Editing an antibody Fv against a WGR domain-containing protein

The target is a WGR domain-containing protein from Methylobacterium tardum: MQSQCVTYRVLERLDGRFDIEVTGTNGFTVQREGFTSVTEADAALRDLRAALSIRRWHLVPQGGPALA

The starting Fv, with each chain numbered sequentially (H: heavy, L: light, target residues unprefixed), is: VH: EVQLVESGGGLVQPGGSLRLSCAASGFTVSDYDIHWVRQAPGKGLEWVAYIYPKYGGTSYADSVKGRFTISADTSKNTAYLQMNSLRAEDTAVYYCARLIEDPTSFLVIHLAYWGQGTLVTVSS VL: DIQMTQSPSSLSASVGDRVTITCRASQSTVFDFAWYQQKPGKAPKLLIYSDSTLQSGVPSRFSGSRSGTDFTLTISSLQPEDFATYYCQQFDFGSGITFGQGTKVEIK

In silico complex, binder last:
């Protein structure tokens, strides 16, 4: 039985800002835009990972499987 | 001011097709999730589909997969719901809606902005 | 996927009454939760989001709370303009957005 996973990818804009796409197991996608720094983007992902962890979900990068 | 205006509803026979439009103003449609939610007469709300136009993300409720297609034309700031193979149970008021303003937090996922709705009636 | 069971389906109340509406989620994976008000012929209006945060312009007589998988909307003193149908809404990354079936609040 695999753990339930939410995948993410970080998309860098031409203006130097970052967008994040997060995809659930049924393909439902949530996107957040306009992060002004890697630090701000990482903080949002950290908060999401913590919230998912409480619910027994894992946050993994898209195309890069997480290790145990 | 954020506004959403639906159009394209009407009377159609079973098996027919309709295209609904969701014209947006006060924001750029490519920057936000646009959702369709429907409500059958006298019934509750049912989420139907969403699109995130900038990156082309879409998802559909099981009840409409394979029959409905959501799309957007960013040059017209408008989202569309193409409805094919319509059935009597698709009869509803169709609303388009957008998430609340918090572009940096994934912890806020609810529909703050709604259009007035457009009625689709599927009947012989 | 998550099922939202909203209760009661309808209720009758008088102006000034305290009204409580409950939604129960079938799983503890609910990520975000909101309440909407809908009047006949109108689109739904967001009342409460993130369990207990009031949307701008919503009177303070409305409140929301969460206890485990139970979510509650309370109207502390019902007003004439509060006769409407109320819907709960959840989000999780498996089910996406799911609504409860609604609670119609009618004048007694």
């Amino acid at each position: 039985m695999q753990s339930q996973c939410v995948t993410y990818r970080v998309l860098e804009r031409l203006d130097g800002r970052f967008d994040i796409e997060v995809t659930g197991t049924n393909g439902f996608t949530v996107q957040r835009e306009g992060f002004t720094s890697v630090t701000e983007a990482d903080a949002a992902l950290r908060d999401l990972r913590a919230a998912l962890s409480i619910r027994r979900w894992h946050l993994v990068p898209q195309g890069g499987p997480a290790l145990a | 001011e954020v506004q959403l205006v639906e159009s394209g509803g009407g009377l159609v026979q079973p098996g027919g097709s309709l295209r609904l439009s969701c014209a947006a103003s006060g924001f750029t449609v490519s920057d936000y999730d646009i959702h369709w939610v429907r409500q059958a007469p006298g019934k509750g709300l049912e989420w139907v589909a969403y699109i995130y136009p900038k990156y082309g993300g879409t998802s559909y409720a099981d009840s409409v997969k394979g029959r409905f297609t959501i799309s957007a034309d960013t040059s017209k700031n408008t989202a569309y719901l193409q409805m094919n193979s319509l059935r009597a149970e698709d009869t509803a008021v169709y609303y388009c809606a957008r998430l609340i303003e918090d572009p940096t937090s994934f912890l806020v996922i609810h529909l703050a902005y709604w259009g007035q709705g457009t009625l689709v009636t599927v009947s012989s | 996927d998550i099922q939202m069971t909203q209760s009661p389906s309808s209720l009758s109340a008088s102006v000034g009454d305290r009204v409580t509406i409950t939604c129960r989620a079938s799983q503890s994976t609910v990520f975000d939760f909101a309440w909407y008000q809908q009047k006949p012929g109108k689109a739904p209006k967001l009342l409460i989001y993130s369990d207990s945060t009031l949307q701008s312009g919503v009177p303070s007589r409305f409140s929301g709370s969460r206890s485990g998988t139970d979510f509650t909307l309370t109207i502390s003193s019902l007003q004439p303009e509060d006769f409407a149908t109320y819907y709960c809404q959840q989000f999780d990354f498996g089910s996406g957005i799911t609504f409860g079936q609604g609670t119609k609040v009618e004048i007694k």

All structures and effects on binding described here are computed predictions, plausible but unmeasured.

The first round, H:E101R + L:F31W, is predicted to bind more tightly and becomes the parent, the design on which further edits are made. L:Trp31 keeps the phenylalanine's contacts with helical Leu48, Leu52 and Arg55, and its larger ring adds Ala51. In CDR-H3, H:Arg101 only grazes Glu33, but replaces an acid near that acidic residue. Either edit could be responsible.

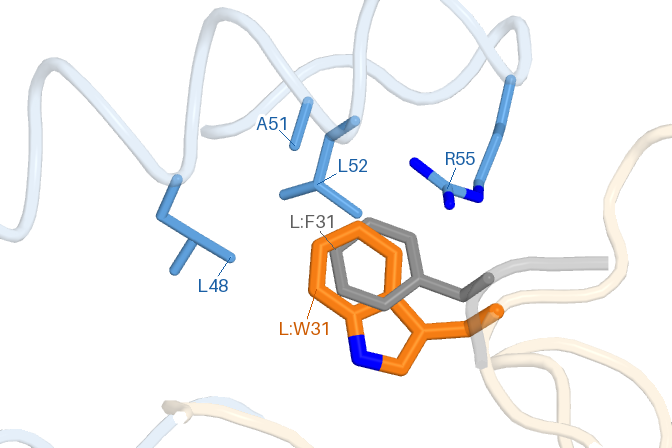
L:F31W beside Leu48, Ala51, Leu52 and Arg55, with the old side chain gray, the new one orange and target residues blue. The close-ups each come from a single predicted structure, whose polar contacts are dashed; some don't hold up in repeat predictions, and the text doesn't count them.

Round two, H:D33N + H:Y55W, leaves predicted binding about the same, and the parent stays. In CDR-H2, tryptophan gives up the tyrosine's hydrogen bond to Asp19 and contact with Gln31 while reaching Arg9 and Glu21, possibly an even trade. H:Asn33, like the aspartate, only brushes Thr29 and Gln31.

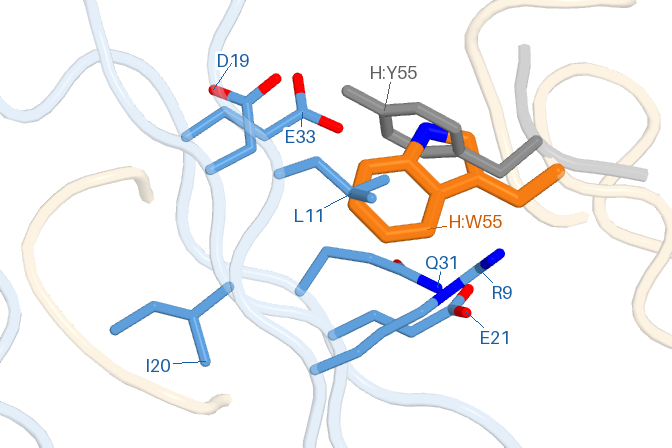
H:Y55W among Arg9, Leu11, Asp19, Glu21 and Gln31.

With H:F106I + H:L107H + L:F93D, round three is predicted to bind far more weakly. In the parent, H:Phe106 lies against Ile20, Val22 and Leu48, and L:Phe93 against Val6, Val22, Val30, Leu52 and Trp57. The variant cannot be placed reliably, but shrinking one ring and replacing the other with a charge probably suits this hydrophobic surface poorly.

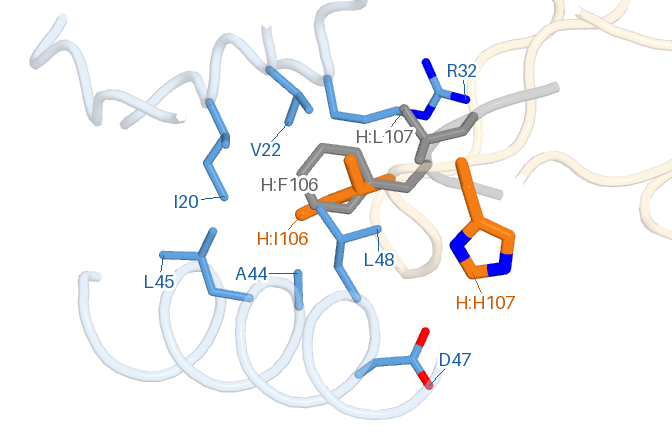
H:F106I + H:L107H near Ile20, Val22, Arg32 and Leu48.

Round four makes H:S59R + L:G94D and is predicted to bind more weakly. H:Arg59 retains the serine's hydrogen bond to the Asn26 backbone and its contact with Phe28. L:Asp94 bonds to Thr25 and Asn26 and meets Trp57, all of which glycine scarcely reached. These added contacts do not explain the decline.

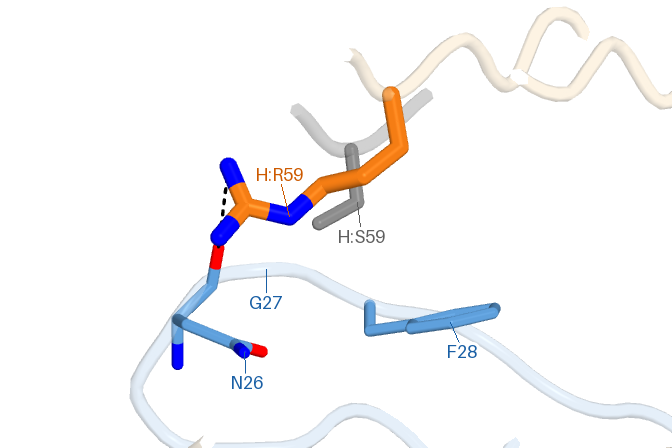
H:S59R beside Asn26, Gly27 and Phe28.

In round five, L:W31F + L:G94S gives a design expected to bind more weakly. The restored phenylalanine has no stable hold on the helix that tryptophan covered. L:Ser94 meets Trp57, but neighbouring L:Phe93 loses a backbone hydrogen bond with Thr25. The cost may lie in the smaller ring, the loss of a flexible glycine, or both.

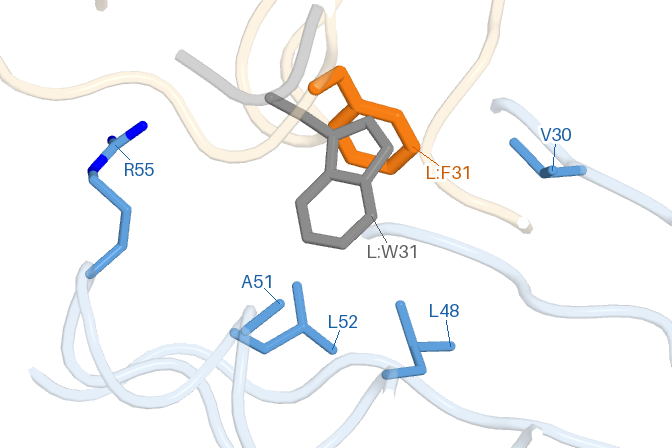
L:W31F with Val30, Leu48, Ala51, Leu52 and Arg55.

Round six pairs H:Y55W + H:G57D, with essentially no change in predicted binding. Tryptophan again trades the Asp19 hydrogen bond for broader packing. H:Asp57 forms a hydrogen bond to Thr29 where glycine made no lasting contact, but its charge sits near Glu21, which may offset the gain.

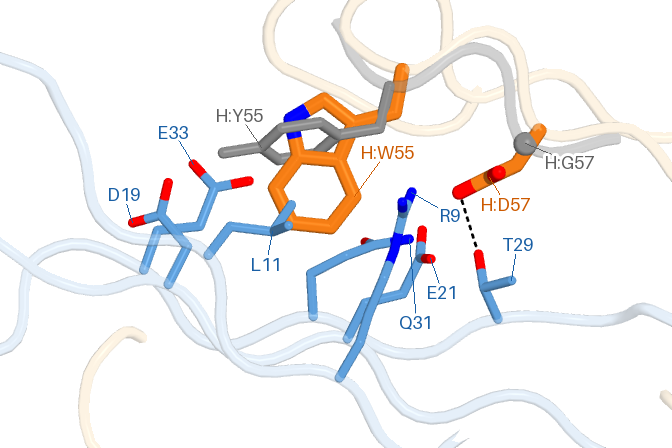
H:Y55W + H:G57D near Leu11, Asp19, Glu21 and Thr29.

For H:Y55W + H:L107F, round seven, predicted binding is also level with the parent. H:Trp55 spreads onto Arg9 and Glu21 and bonds to Arg9 through its backbone, while the Asp19 bond disappears. H:Phe107 finds no stable partner, where leucine had skimmed Leu48.

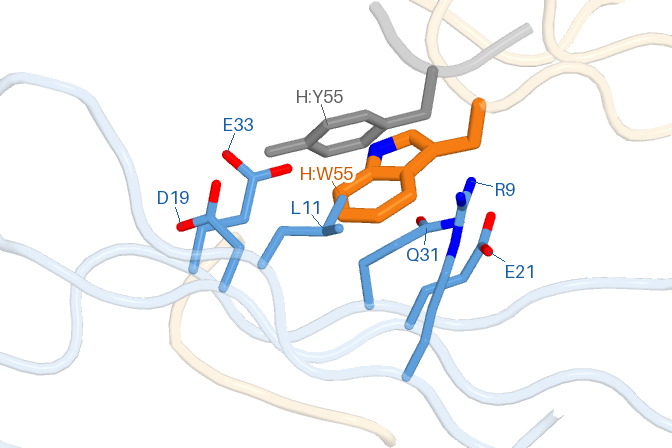
H:Y55W against Arg9, Leu11, Asp19, Glu21 and Gln31.

Round eight, H:D33N + L:Q27G + L:F93Y, is predicted to bind about as tightly as the parent. L:Tyr93 covers the same hydrophobic patch as phenylalanine, suggesting that the site can accommodate another aromatic ring. H:Asn33 gains a hydrogen bond to the Thr29 backbone, and neither L:Gln27 nor its replacement engages the target.

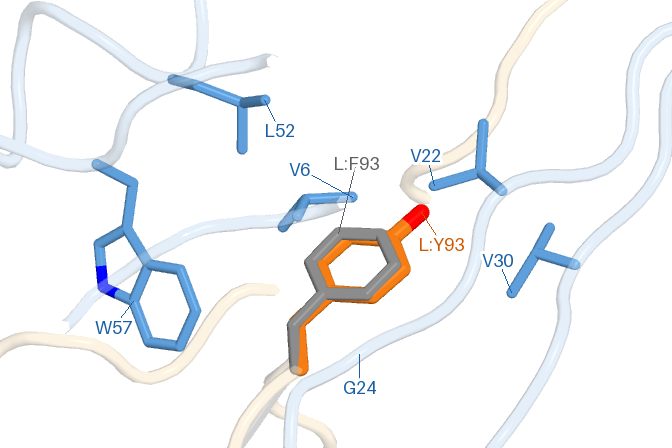
L:F93Y among Val6, Val22, Gly24, Val30, Leu52 and Trp57.

The edits of round nine, H:D102Q + L:T29K, are predicted to make the Fv bind more weakly. Glutamine loses the aspartate's marginal contact with Arg32, while L:Lys29, like threonine, lies at the fringe of Arg55 and Trp57. Removing an acid near one arginine and adding a base near another may be unfavourable, though such faint contacts are thin evidence.

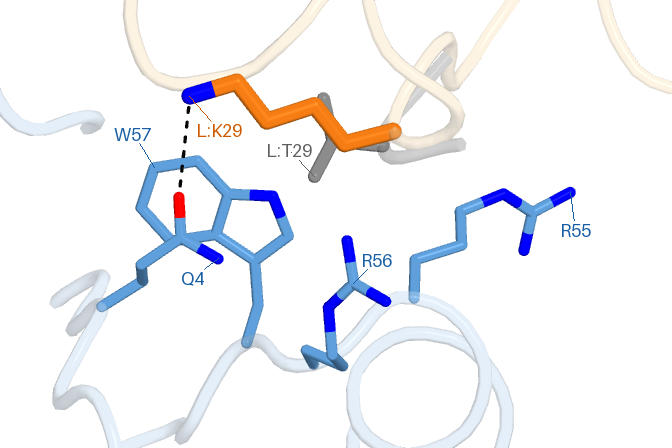
L:T29K near Gln4, Arg55, Arg56 and Trp57.

Round ten combines H:Y50R + L:T29F + L:F93Y and is expected to bind more weakly. No dependable structure emerges, so the new contacts are unknown. The parent's H:Tyr50 rests on Phe28 and hydrogen-bonds to both the backbone and side chain of Thr29, making its removal a plausible, unproven cause.

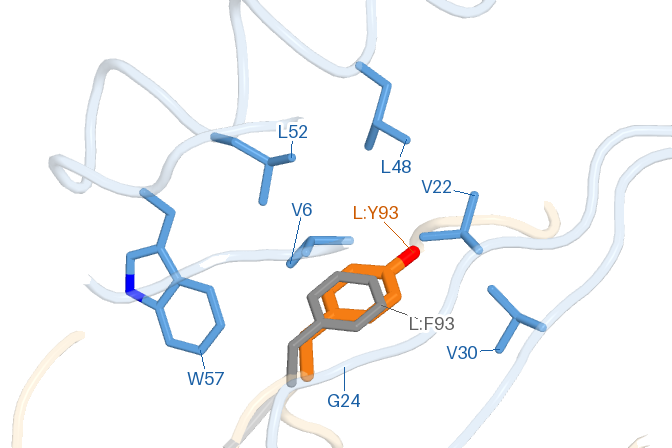
L:F93Y with Val6, Val22, Val30, Leu48, Leu52 and Trp57.

Round eleven applies H:D33N + H:G57D + H:S59N to what is still the round-one design; the result is predicted to bind more tightly and becomes the parent. H:Asp57 adds packing against Thr29 despite nearby Glu21, and H:Tyr55 now reaches Glu21. H:Asn59 preserves the serine's contacts with Asn26 and Phe28, while H:Asn33 remains peripheral. These modest changes along the target's strands do not single out one edit.

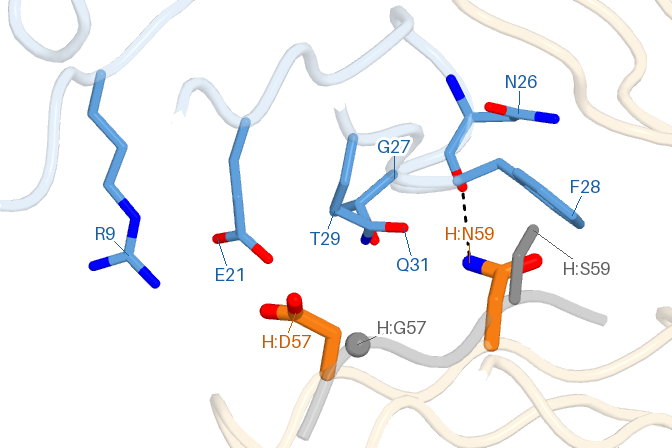
H:S59N + H:G57D beside Glu21, Asn26, Phe28 and Thr29.

In round twelve, H:Y55W + H:L107F + L:W31F is predicted to bind more tightly, and all three edits pass into the parent. H:Trp55 loses the Asp19 hydrogen bond but lies across Leu11, Asp19, Glu21, Gln31 and Glu33. H:Phe107, unlike the leucine, settles on Leu48 and Ala51, which L:Trp31 had covered, while L:Phe31 turns to the target's Val30. L:Asp92 and L:Gln27 gain polar bonds to Arg55. The two heavy-chain edits were neutral in round seven, so the smaller light-chain ring may make room for H:Phe107, although the parent has also changed since then.

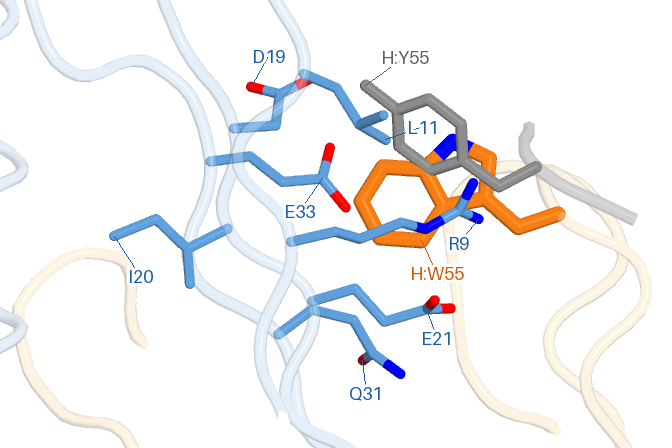
H:Y55W with Leu11, Asp19, Glu21, Gln31 and Glu33.

Round thirteen, H:S105E + L:V30I + L:F93Y, is predicted to bind more weakly. L:Ile30 exchanges the valine's packing on Arg55 and Trp57 for a backbone hydrogen bond to Arg55. L:Tyr93 gains a backbone bond with Thr25 but loses Phe28 and Trp57, and H:Glu105 engages Arg32 no better than serine. Poorer coverage of Trp57 may contribute.

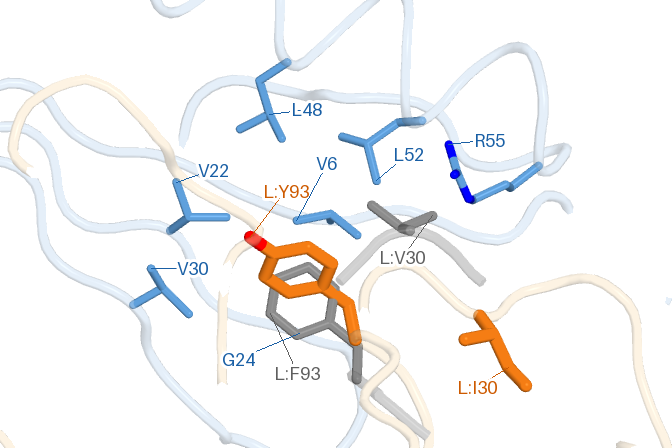
L:F93Y + L:V30I near Val6, Val22, Val30, Leu52 and Arg55.

With H:K54N + H:H110R, the Fv of round fourteen is expected to bind far more weakly. Asparagine cannot maintain the lysine's salt bridge to Glu33, a likely cost. H:Arg110 has no lasting target contact, nor had the histidine, but adjacent H:Ile109 loses the target's Val30, so CDR-H3 may also be disturbed.

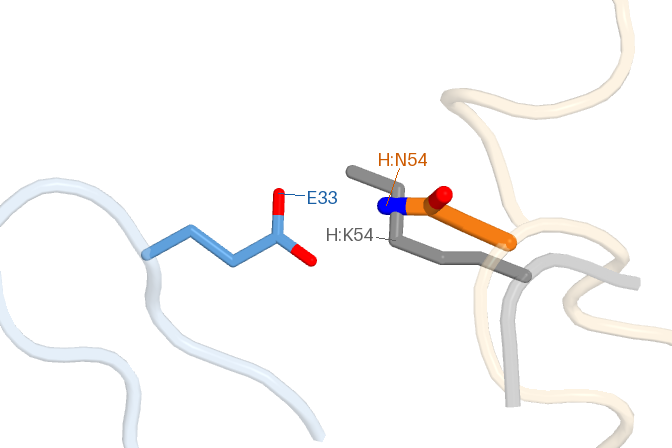
H:K54N beside Glu33.

Round fifteen introduces H:N33R + H:Y50E + L:G96D and is predicted to bind far more weakly. H:Glu50 loses the tyrosine's packing on Phe28 and hydrogen bonds to Thr29, and L:Asp96 loses the glycine's faint touch on Phe28. H:Arg33 keeps a bond to Gln31 and adds bonds to Thr29, apparently too little to compensate for putting acids near an aromatic ring.

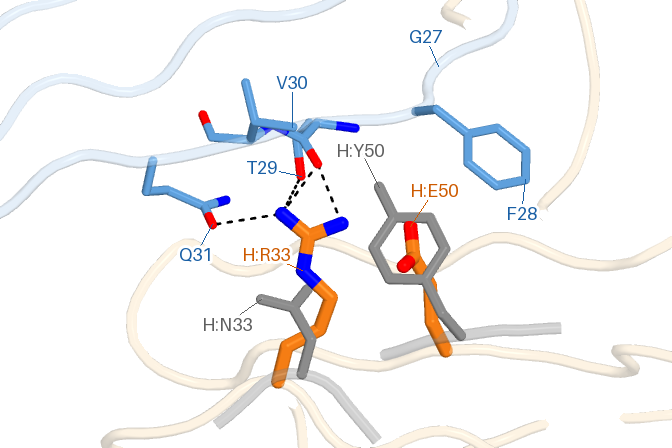
H:Y50E + H:N33R along Phe28, Thr29 and Gln31.

In round sixteen, H:N33D + H:Y52F + L:D92S is likewise predicted to bind far more weakly. Each edit removes a polar link: H:Asp33 loses the hydrogen bond to Gln31, H:Phe52 still touches Gln31 but lacks the hydroxyl that bonded to Glu33, and L:Ser92 gives up both the Arg55 salt bridge and contact with Trp57. Their shares cannot be separated.

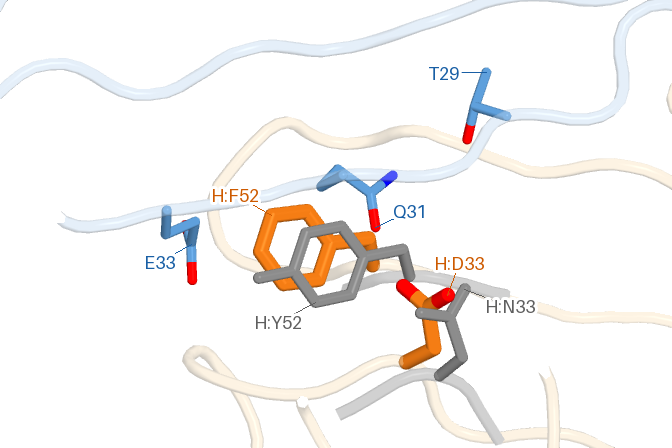
H:Y52F + H:N33D near Thr29, Gln31 and Glu33.

The best design is that of round twelve, predicted to bind far more tightly than the start, with a confidently modelled interface. It carries H:D33N + H:Y55W + H:G57D + H:S59N + H:E101R + H:L107F, and its light chain has returned to the starting sequence: VH: EVQLVESGGGLVQPGGSLRLSCAASGFTVSDYNIHWVRQAPGKGLEWVAYIYPKWGDTNYADSVKGRFTISADTSKNTAYLQMNSLRAEDTAVYYCARLIRDPTSFFVIHLAYWGQGTLVTVSS VL: DIQMTQSPSSLSASVGDRVTITCRASQSTVFDFAWYQQKPGKAPKLLIYSDSTLQSGVPSRFSGSRSGTDFTLTISSLQPEDFATYYCQQFDFGSGITFGQGTKVEIK

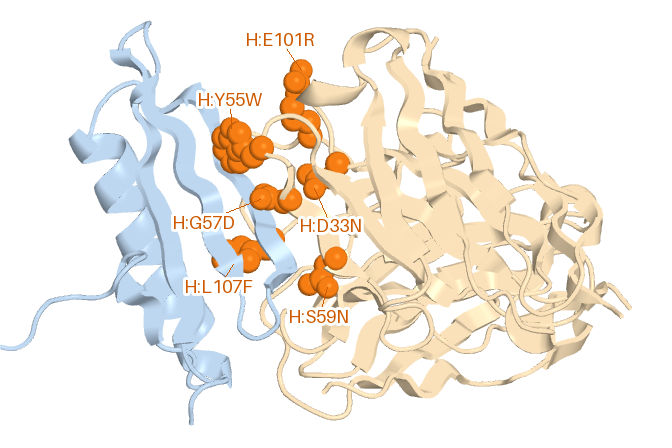
The final complex, with the target pale blue, the binder pale orange and side chains that differ from the start as orange spheres.

The predictions favour aromatic side chains over this target's hydrophobic strands and helix: H:Phe106 and L:Phe93 around Val22, H:Tyr50 on Phe28 and Thr29, and a ring on Leu48 and Ala51, supplied by either H:Phe107 or L:Trp31. Around these they favour matched polar partners, with H:Lys54 and H:Tyr52 at Glu33, H:Asn33 at Gln31, H:Asp57 at Thr29, H:Asn59 at Asn26 and L:Asp92 at Arg55. Either H:Tyr55 or H:Trp55 serves over Leu11.

They disfavour designs that replace the central aromatics with charged residues, strip the partners of Glu33 and Arg55, or substitute L:Gly94. Because every round combines edits, these preferences depend on context, and edits that look neutral on one parent can belong to a predicted gain on another.